The target is a DUF1636 domain-containing protein from Acidisoma: MANDVTPQTNLHICITCGHPDEPRPGLTLHDLVASLMTEDEPFTLRAVKCLARCGEGCSLAVTAPGKWGYLLSRLTPDLAADILTYARAYAAHETGALLPSRRPESLRHNVVVGRIPAMETAP

The starting binder is a nanobody, numbered sequentially along its chain: QVQLVESGGGLVQAGGSLRLSCAASGSDFRIIAMGWYRQAPGKQRELVAVIYSSGITKYADSVEGRSTISSDNAKNTVYLQLSSLKPEDTAVYYCNARAIPGYEVRRKYDYWGQGTQVTVSS

Structure prediction before any mutation:
């Protein structure tokens, strides 16, 4: 039994974007990220049904209590390794607001849709 | 739990072909990739080919151009066709399945078959 602290960071990947009769790139991305995960990841990978960006490629969100939330879009399944790297860096960052230079190159520009301020935690 | 049943190994002459099959069964897990690894005596187990549920495939350099991995998703079965076999392809071939317990993922899980011997004679 590992002395595991439940990760507070969530990586949400939208799995519903695409047409019913063709491979769904979001599900592909989710599964590729999952296939690269190790037993010590500082985040939980979660499928979500919609992030309101279905027309703009694959999308994801990273969230954690007390940190800025980020919504990314215009992603493709071949970015799975970079997304894993990004999720690890986000989890390690005190506020979640990584500078673009602290993200893999593929995730620096044109993919950030927006960010949400950190929610205040009740004492 | 995922259980893997392998078939298709055996003795074959150099230059020949062989088709390996692996059927997966089980519950409470979703299989996201299946593939084949091999281990020759005195060597580490190495990837041969993998196919993801999306249909994406990857091959080791040593078998690229001589191998085809495919799947029958309705049967949870993966196939590896090897051709132009060489004595250095002699190894125990292991089926692998990568699975997750659903759509909330803390880690992946790997399942392995017991292995099937492929022997290529000169």
């Amino acid at each position: 039994m590992a002395n595991d602290v439940t990760p507070q960071t969530n990586l949400h990947i939208c799995i519903t974007c695409g047409h019913p009769d063709e491979p769904r790139p979001g599900l592909t991305l989710h599964d590729l990220v999952a296939s690269l995960m190790t037993e010590d990841e500082p985040f939980t990978l979660r499928a979500v049904k919609c992030l309101a960006r279905c027309g703009e490629g694959c999308s994801l969100a990273v969230t954690a209590p007390g940190k800025w939330g980020y919504l990314l879009s215009r992603l493709t399944p071949d970015l799975a390794a970079d997304i894993l790297t990004y999720a690890r860096a986000y989890a390690a960052h005190e506020t979640g607001a990584l500078l673009p230079s602290r993200r893999p190159e593929s995730l620096r520009h044109n993919v950030v849709v927006g960010r949400i301020p950190a929610m205040e935690t009740a004492p | 739990q995922v259980q893997l049943v392998e078939s298709g190994g055996g003795l074959v002459q150099a230059g020949g072909s062989l088709r390996l099959s692996c059927a997966a069964s089980g519950s409470d897990f979703r299989i996201i990739a299946m593939g084949w690894y091999r281990q020759a005596p005195g060597k580490q187990r190495e990837l041969v080919a993998v196919i993801y549920s999306s249909g994406i495939t990857k091959y080791a350099d040593s078998v690229e151009g001589r191998s085809t991995i495919s799947s029958d998703n309705a049967k949870n079965t993966v196939y590896l066709q090897l051709s132009s076999l060489k004595p250095e392809d002699t190894a125990v071939y292991y089926c692998n399945a990568r699975a997750i317990p659903g759509y909330e993922v803390r880690r992946k899980y790997d399942y392995w078959g017991q292995g099937t011997q492929v022997t290529v004679s000169s």

All structures and binding effects described here are computed predictions, not measurements.

## Mutant 1: position 30

We begin with R to I at position 30, in the binder's CDR1, and the mutant ranks far worse. In the parent sequence, R30 forms a salt bridge with D31 on a target helix. Isoleucine has neither the charge nor the reach for that, and the complex can no longer be modelled reliably. The arginine may be an anchor.

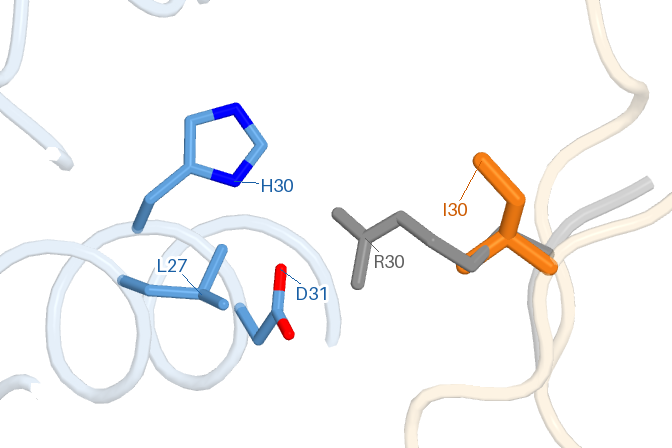
R to I at position 30, overlaid on the parent pose near target L27, H30 and D31, with the old side chain gray, the new one orange and the target's residues blue. Dashes in these pictures mark polar contacts in a single prediction; the text goes by what most predictions agree on, which may be fewer bonds.

## Mutant 2: positions 30 and 103

Pairing R to D at position 30 with Y to H at position 103, in CDR3, gives a large predicted loss. Aspartate would bring negative charge toward target D31. The parent's Y103 rests against target I15 and A47 and shares a backbone hydrogen bond with A47. With no dependable pose for the mutant, we cannot divide the blame.

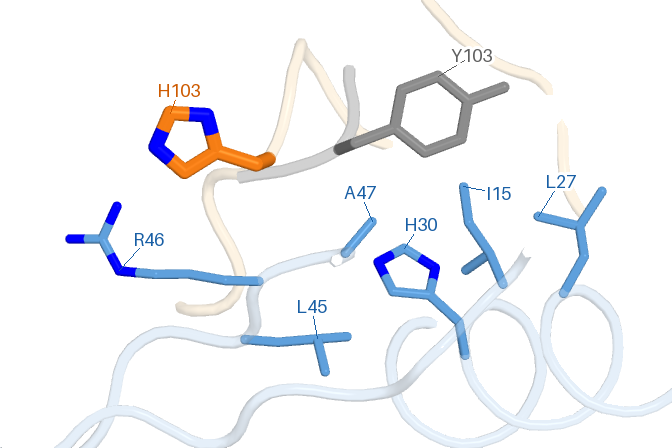
Y to H at position 103, overlaid on the parent pose near target I15, L27, H30 and L45 to A47.

## Mutant 3: position 52

With Y to F at position 52, in CDR2, predicted affinity rises. Both rings lie against L32 on the target helix, so the contacts do not explain the gain. Possibly a ring without a hydroxyl suits this nonpolar neighbor better. F52 enters the parent sequence.

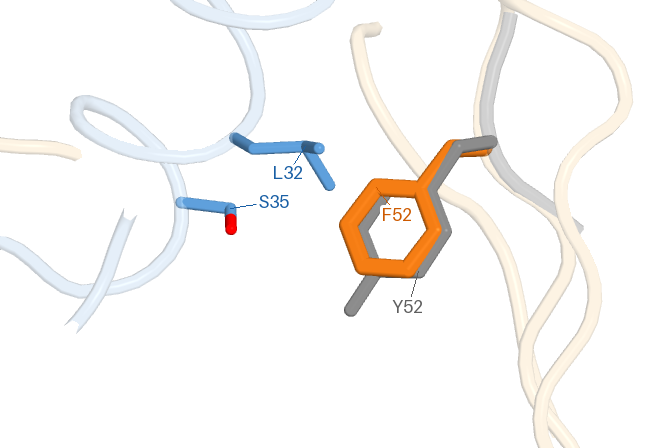
Y to F at position 52, beside target L32 and S35.

## Mutant 4: positions 32 and 106

The combination of I to N at position 32 and R to L at position 106 is far inferior by the score. Binder I32, in CDR1, sits against target D31, A34 and S35, whereas the polar asparagine only grazes H30. Binder R106, in CDR3, contacts target P7 and T44 and hydrogen-bonds to the backbone of V5. The leucine instead makes a backbone hydrogen bond to target R46. The whole binder docks differently, so these are more than local changes.

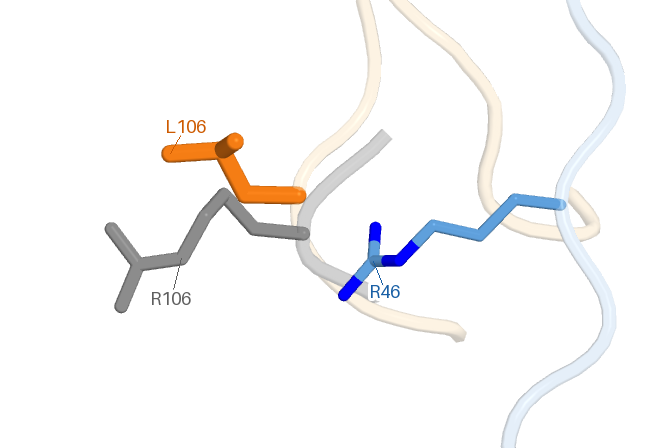
R to L at position 106 near target R46, with the old binder overlaid on the new pose.

## Mutant 5: positions 54 and 106

Next come S to Q at position 54, in CDR2, and R to V at position 106. Predicted affinity falls steeply, and the binder's placement becomes uncertain. Glutamine may be too large where the serine meets target T28, and a valine side chain cannot supply arginine's hydrogen bond to V5. Either could be responsible.

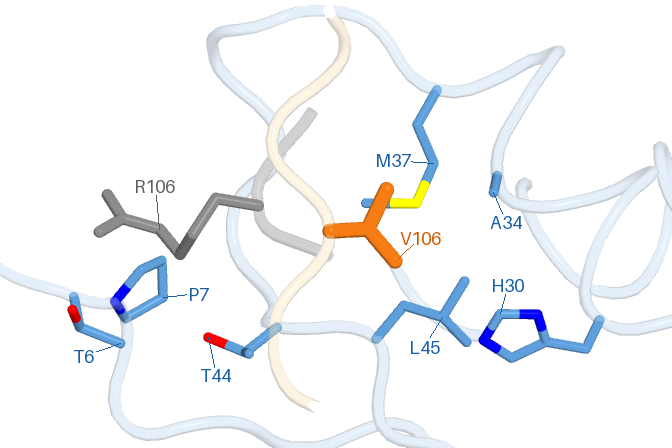
R to V at position 106, with target T6, P7, M37 and T44 among the residues shown.

## Mutant 6: positions 32 and 100

Here we have I to V at position 32 and I to V at position 100, and the pair ranks better. Binder V32 keeps target D31 and S35 but gives up A34, while V100, in CDR3, now only brushes A34. Elsewhere, binder V105 gains contact with A34 and binder E104 with T44. Trimming a carbon from each side chain may let CDR3 settle closer, though neither mutation is tested alone. Both are carried forward.

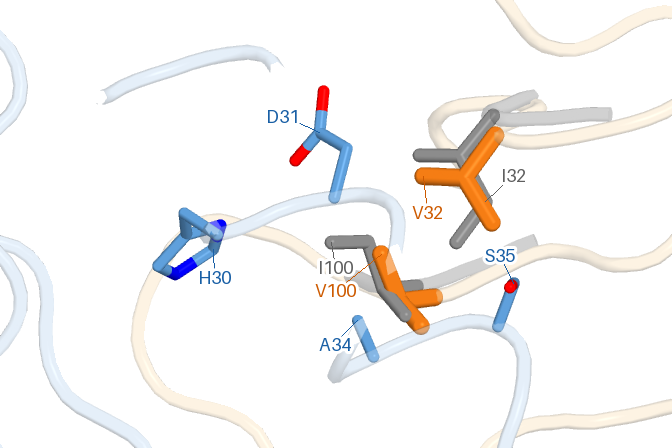
I to V at positions 32 and 100, beside target H30, D31, A34 and S35.

## Mutant 7: position 30

A single mutation, R to E at position 30, brings a large predicted loss. The salt bridge partner of target D31 is replaced by a residue of like charge, and no trustworthy pose emerges. Repulsion is plausible, but neutral isoleucine also fares badly, so losing the arginine may be enough.

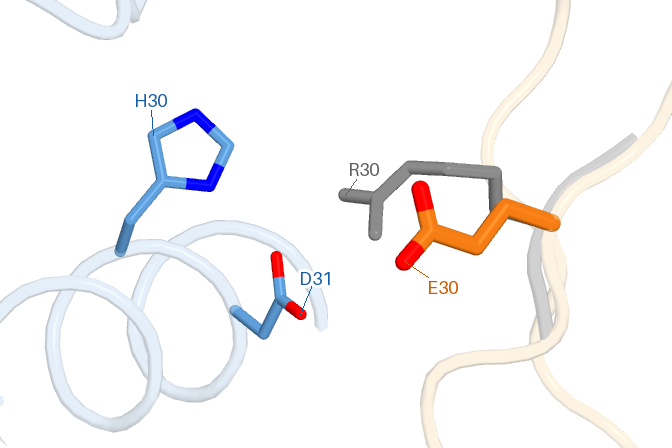
R to E at position 30, overlaid on the parent pose near target H30 and D31.

## Mutant 8: positions 52 and 106

Taking F to M at position 52 together with R to H at position 106, the design ranks worse. Methionine keeps the ring's current contacts, target L32 and S35, and adds D31. Histidine touches T44 and hydrogen-bonds to it, but loses P7 and the bond to V5. The cost could lie in that shorter reach or in trading a rigid ring for a flexible chain.

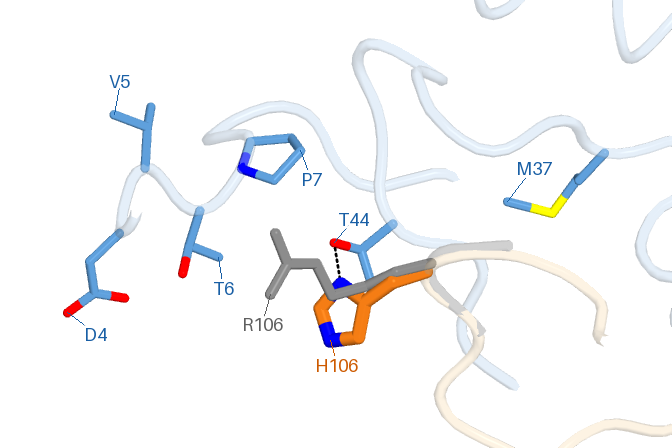
R to H at position 106, with target D4 to P7, M37 and T44.

## Mutant 9: position 103

Changing Y to L at position 103 leaves predicted affinity about level. Leucine keeps contact with target A47 and the backbone hydrogen bond to H30 that the tyrosine now makes. It also leans on H30, while losing I15 and the backbone pairing with A47. These changes may offset each other, which suggests that a ring is not essential here. The parent sequence keeps Y103.

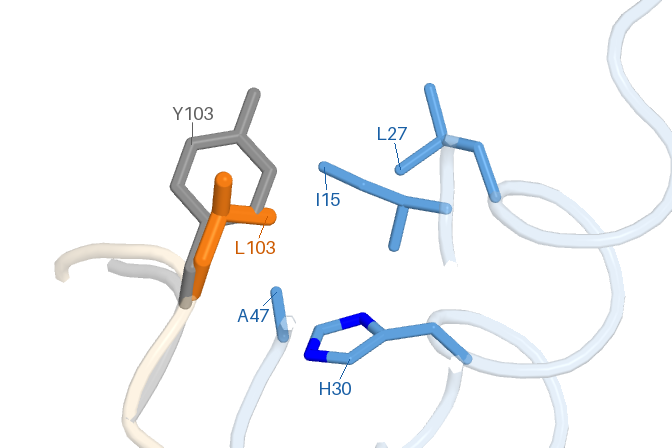
Y to L at position 103, among target I15, L27, H30 and A47.

## Mutant 10: positions 52 and 98

The mutant with F to L at position 52 and R to Q at position 98, in CDR3, is inferior by the score. Leucine retains target L32 but not S35, and glutamine scarcely reaches S35, which the arginine lies against. Binder V32 loses S35 too, V105 loses A34, and Y103 loses its hydrogen bond to H30. The two smaller side chains together appear to loosen the fit along the helix.

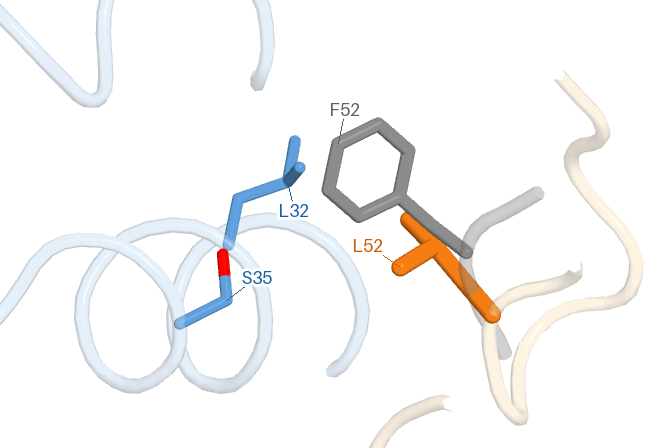
F to L at position 52, beside target L32 and S35.

## Mutant 11: positions 103 and 104

Now consider Y to W at position 103 with E to W at position 104. Predicted affinity falls sharply. W103 adds contacts with target L27 and H30 but loses the hydrogen bond to H30. W104 still touches R46 on the target strand, but gives up the glutamate's salt bridge to it and the contact with T44. Binder R106 also shifts its hydrogen bonding from the backbone of V5 to that of E41 and F43. The lost charge pair is a likely contributor, though it is not isolated.

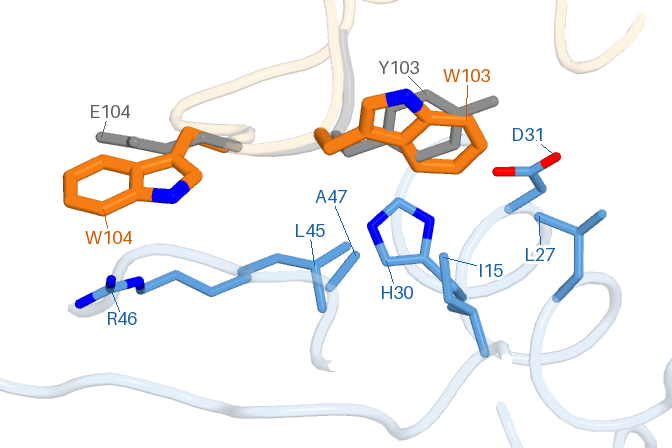
Y to W at position 103 and E to W at position 104, with target I15, L27, H30, R46 and A47 among the residues shown.

## Mutant 12: positions 30 and 54

With R to Y at position 30 and S to H at position 54, the design ranks far worse. Tyrosine cannot form the salt bridge with target D31, and histidine adds bulk where the serine meets T28. The modelled pose is too uncertain to interpret, but the earlier single mutants suggest that removing R30 could suffice.

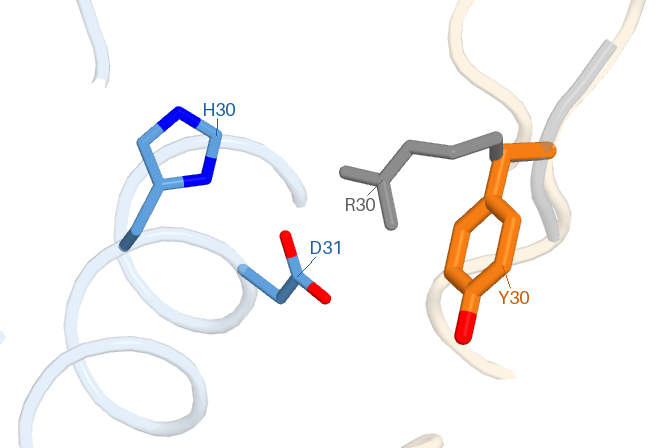
R to Y at position 30, overlaid on the parent pose near target H30 and D31.

## Mutant 13: positions 32 and 98

A large predicted loss follows V to T at position 32 combined with R to L at position 98. Both parent residues touch target S35, and V32 also touches D31. Threonine puts a hydroxyl in place of a methyl, while leucine removes arginine's length and charge. Either might disturb the fit to the helix, but there is no reliable structure to tell us which.

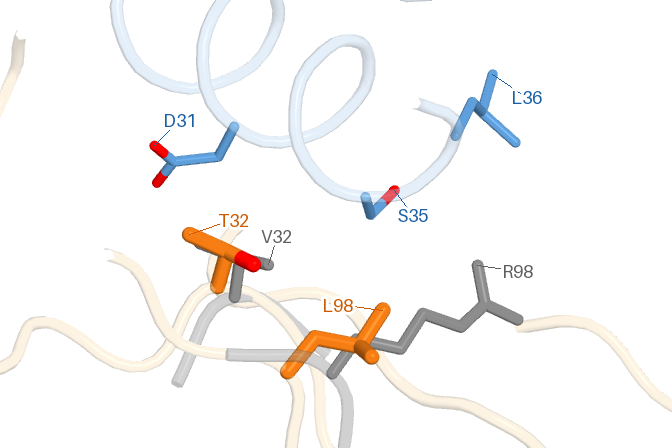
V to T at position 32 and R to L at position 98, near target D31, S35 and L36.

## Mutant 14: position 30

The mutation R to K at position 30 is far inferior by the score. Lysine still forms the salt bridge with target D31. Elsewhere, binder Y103 loses its hydrogen bond to H30, and R106 gains contact with T6. These small shifts hardly explain so large a drop. Positive charge alone is evidently insufficient, and arginine's flat guanidinium group, with its several hydrogen-bond donors, may be what matters.

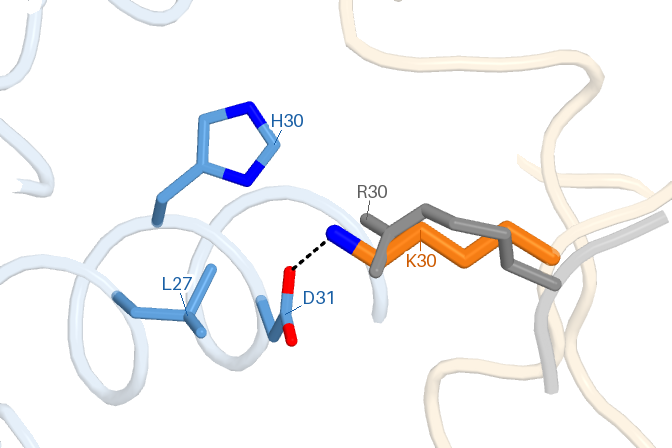
R to K at position 30, beside target L27, H30 and D31.

## Mutant 15: positions 28 and 54

Combining D to S at position 28, in CDR1, with S to G at position 54 yields a predicted gain. Binder position 28 has no consistent target contact before or after. Glycine only skims target P23 and T28, where the serine rests against T28, and neighboring binder S53 now lies against D31. Glycine may give CDR2 room to settle, or removing an acid may help near this acidic stretch of the target. We cannot separate the two, and both join the parent sequence.

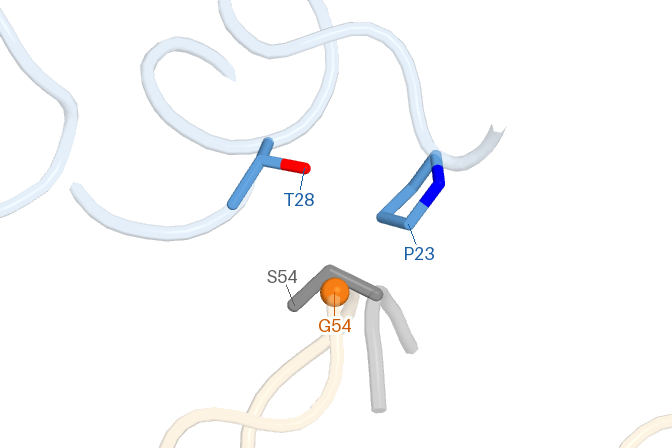
S to G at position 54, near target P23 and T28.

## Mutant 16: positions 105 and 106

For V to Y at position 105 plus R to V at position 106, predicted affinity falls a long way. Binder V105 nestles among target A34, M37 and L45 and pairs its backbone with L45, so tyrosine may be too big for the site. Valine at 106 again removes the arginine that reaches V5, P7 and T44. No convincing pose is found, leaving both explanations open.

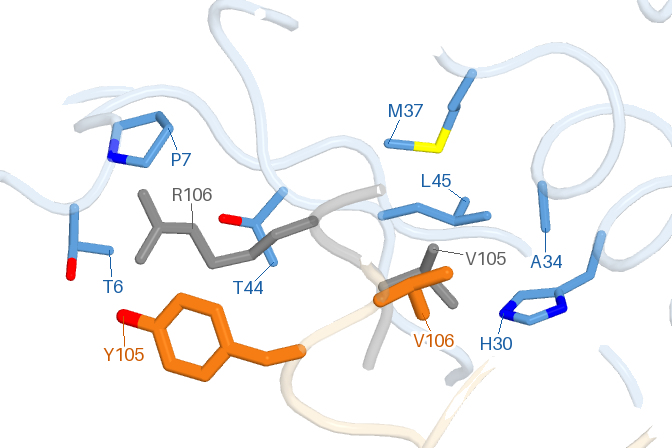
V to Y at position 105 and R to V at position 106, overlaid on the parent pose near target P7, A34, M37, T44 and L45.

## Mutant 17: positions 32 and 103

The pairing of V to I at position 32 and Y to W at position 103 ranks worse. I32 regains target A34 as binder V105 loses it, the reverse of the exchange in mutant 6. W103 touches the same residues as the tyrosine now does, I15, L27, H30 and A47, but again lacks the hydrogen bond to H30. Binder I56 picks up T28, while R98 loses a hydrogen bond to the backbone of S35. The added bulk may crowd the fit, though neither mutation can be singled out.

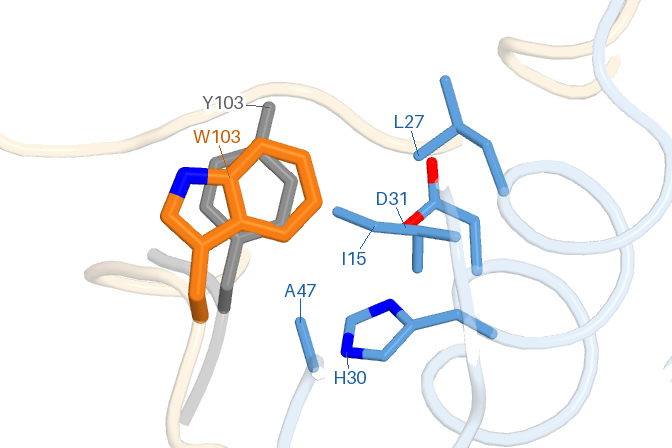
Y to W at position 103, among target I15, L27, H30, D31 and A47.

## What this target wants

The best design is mutant 15, which ranks far better than the start and has a confidently predicted interface. It carries S28, V32, F52, G54 and V100: QVQLVESGGGLVQAGGSLRLSCAASGSSFRIVAMGWYRQAPGKQRELVAVIFSGGITKYADSVEGRSTISSDNAKNTVYLQLSSLKPEDTAVYYCNARAVPGYEVRRKYDYWGQGTQVTVSS

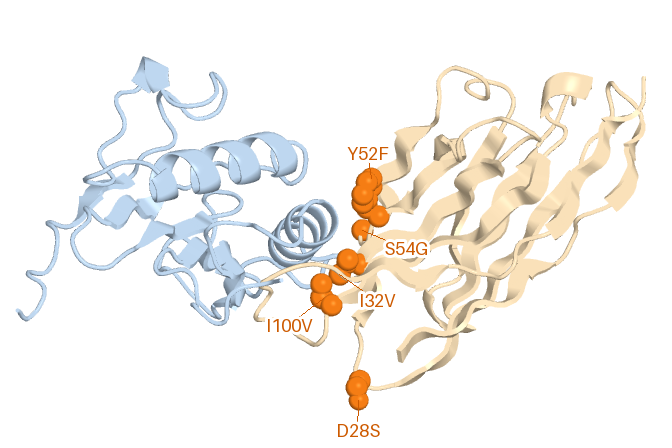
The whole final complex, with the target pale blue, the binder pale orange and the side chains that differ from the start as orange spheres.

Along the target helix, the predictions most clearly favor arginine at binder position 30, facing D31. Every replacement tried ranks far worse, even lysine. They also favor phenylalanine at 52, against L32 and S35. With less certainty, since these positions change only in pairs, they favor valine at 32 and 100, glycine at 54, and keeping R98 to hydrogen-bond with the backbone of S35.

Along the target strand and nearby loops, CDR3 carries the modelled interface. Binder position 103 accepts tyrosine or leucine against H30 and A47. The favored design keeps the acidic E104 opposite target R46, the compact V105 paired with L45, and the long R106 reaching the backbone of V5. Binder R107 forms a salt bridge with E39 and K108 touches S35, though neither is tested.

The predictions argue against giving up R30 and, more tentatively, against polar residues at 32, shorter side chains at 98 or 106, and added bulk at 54 or 103 to 105. What they favor is keeping the charged anchors and making small trims around them.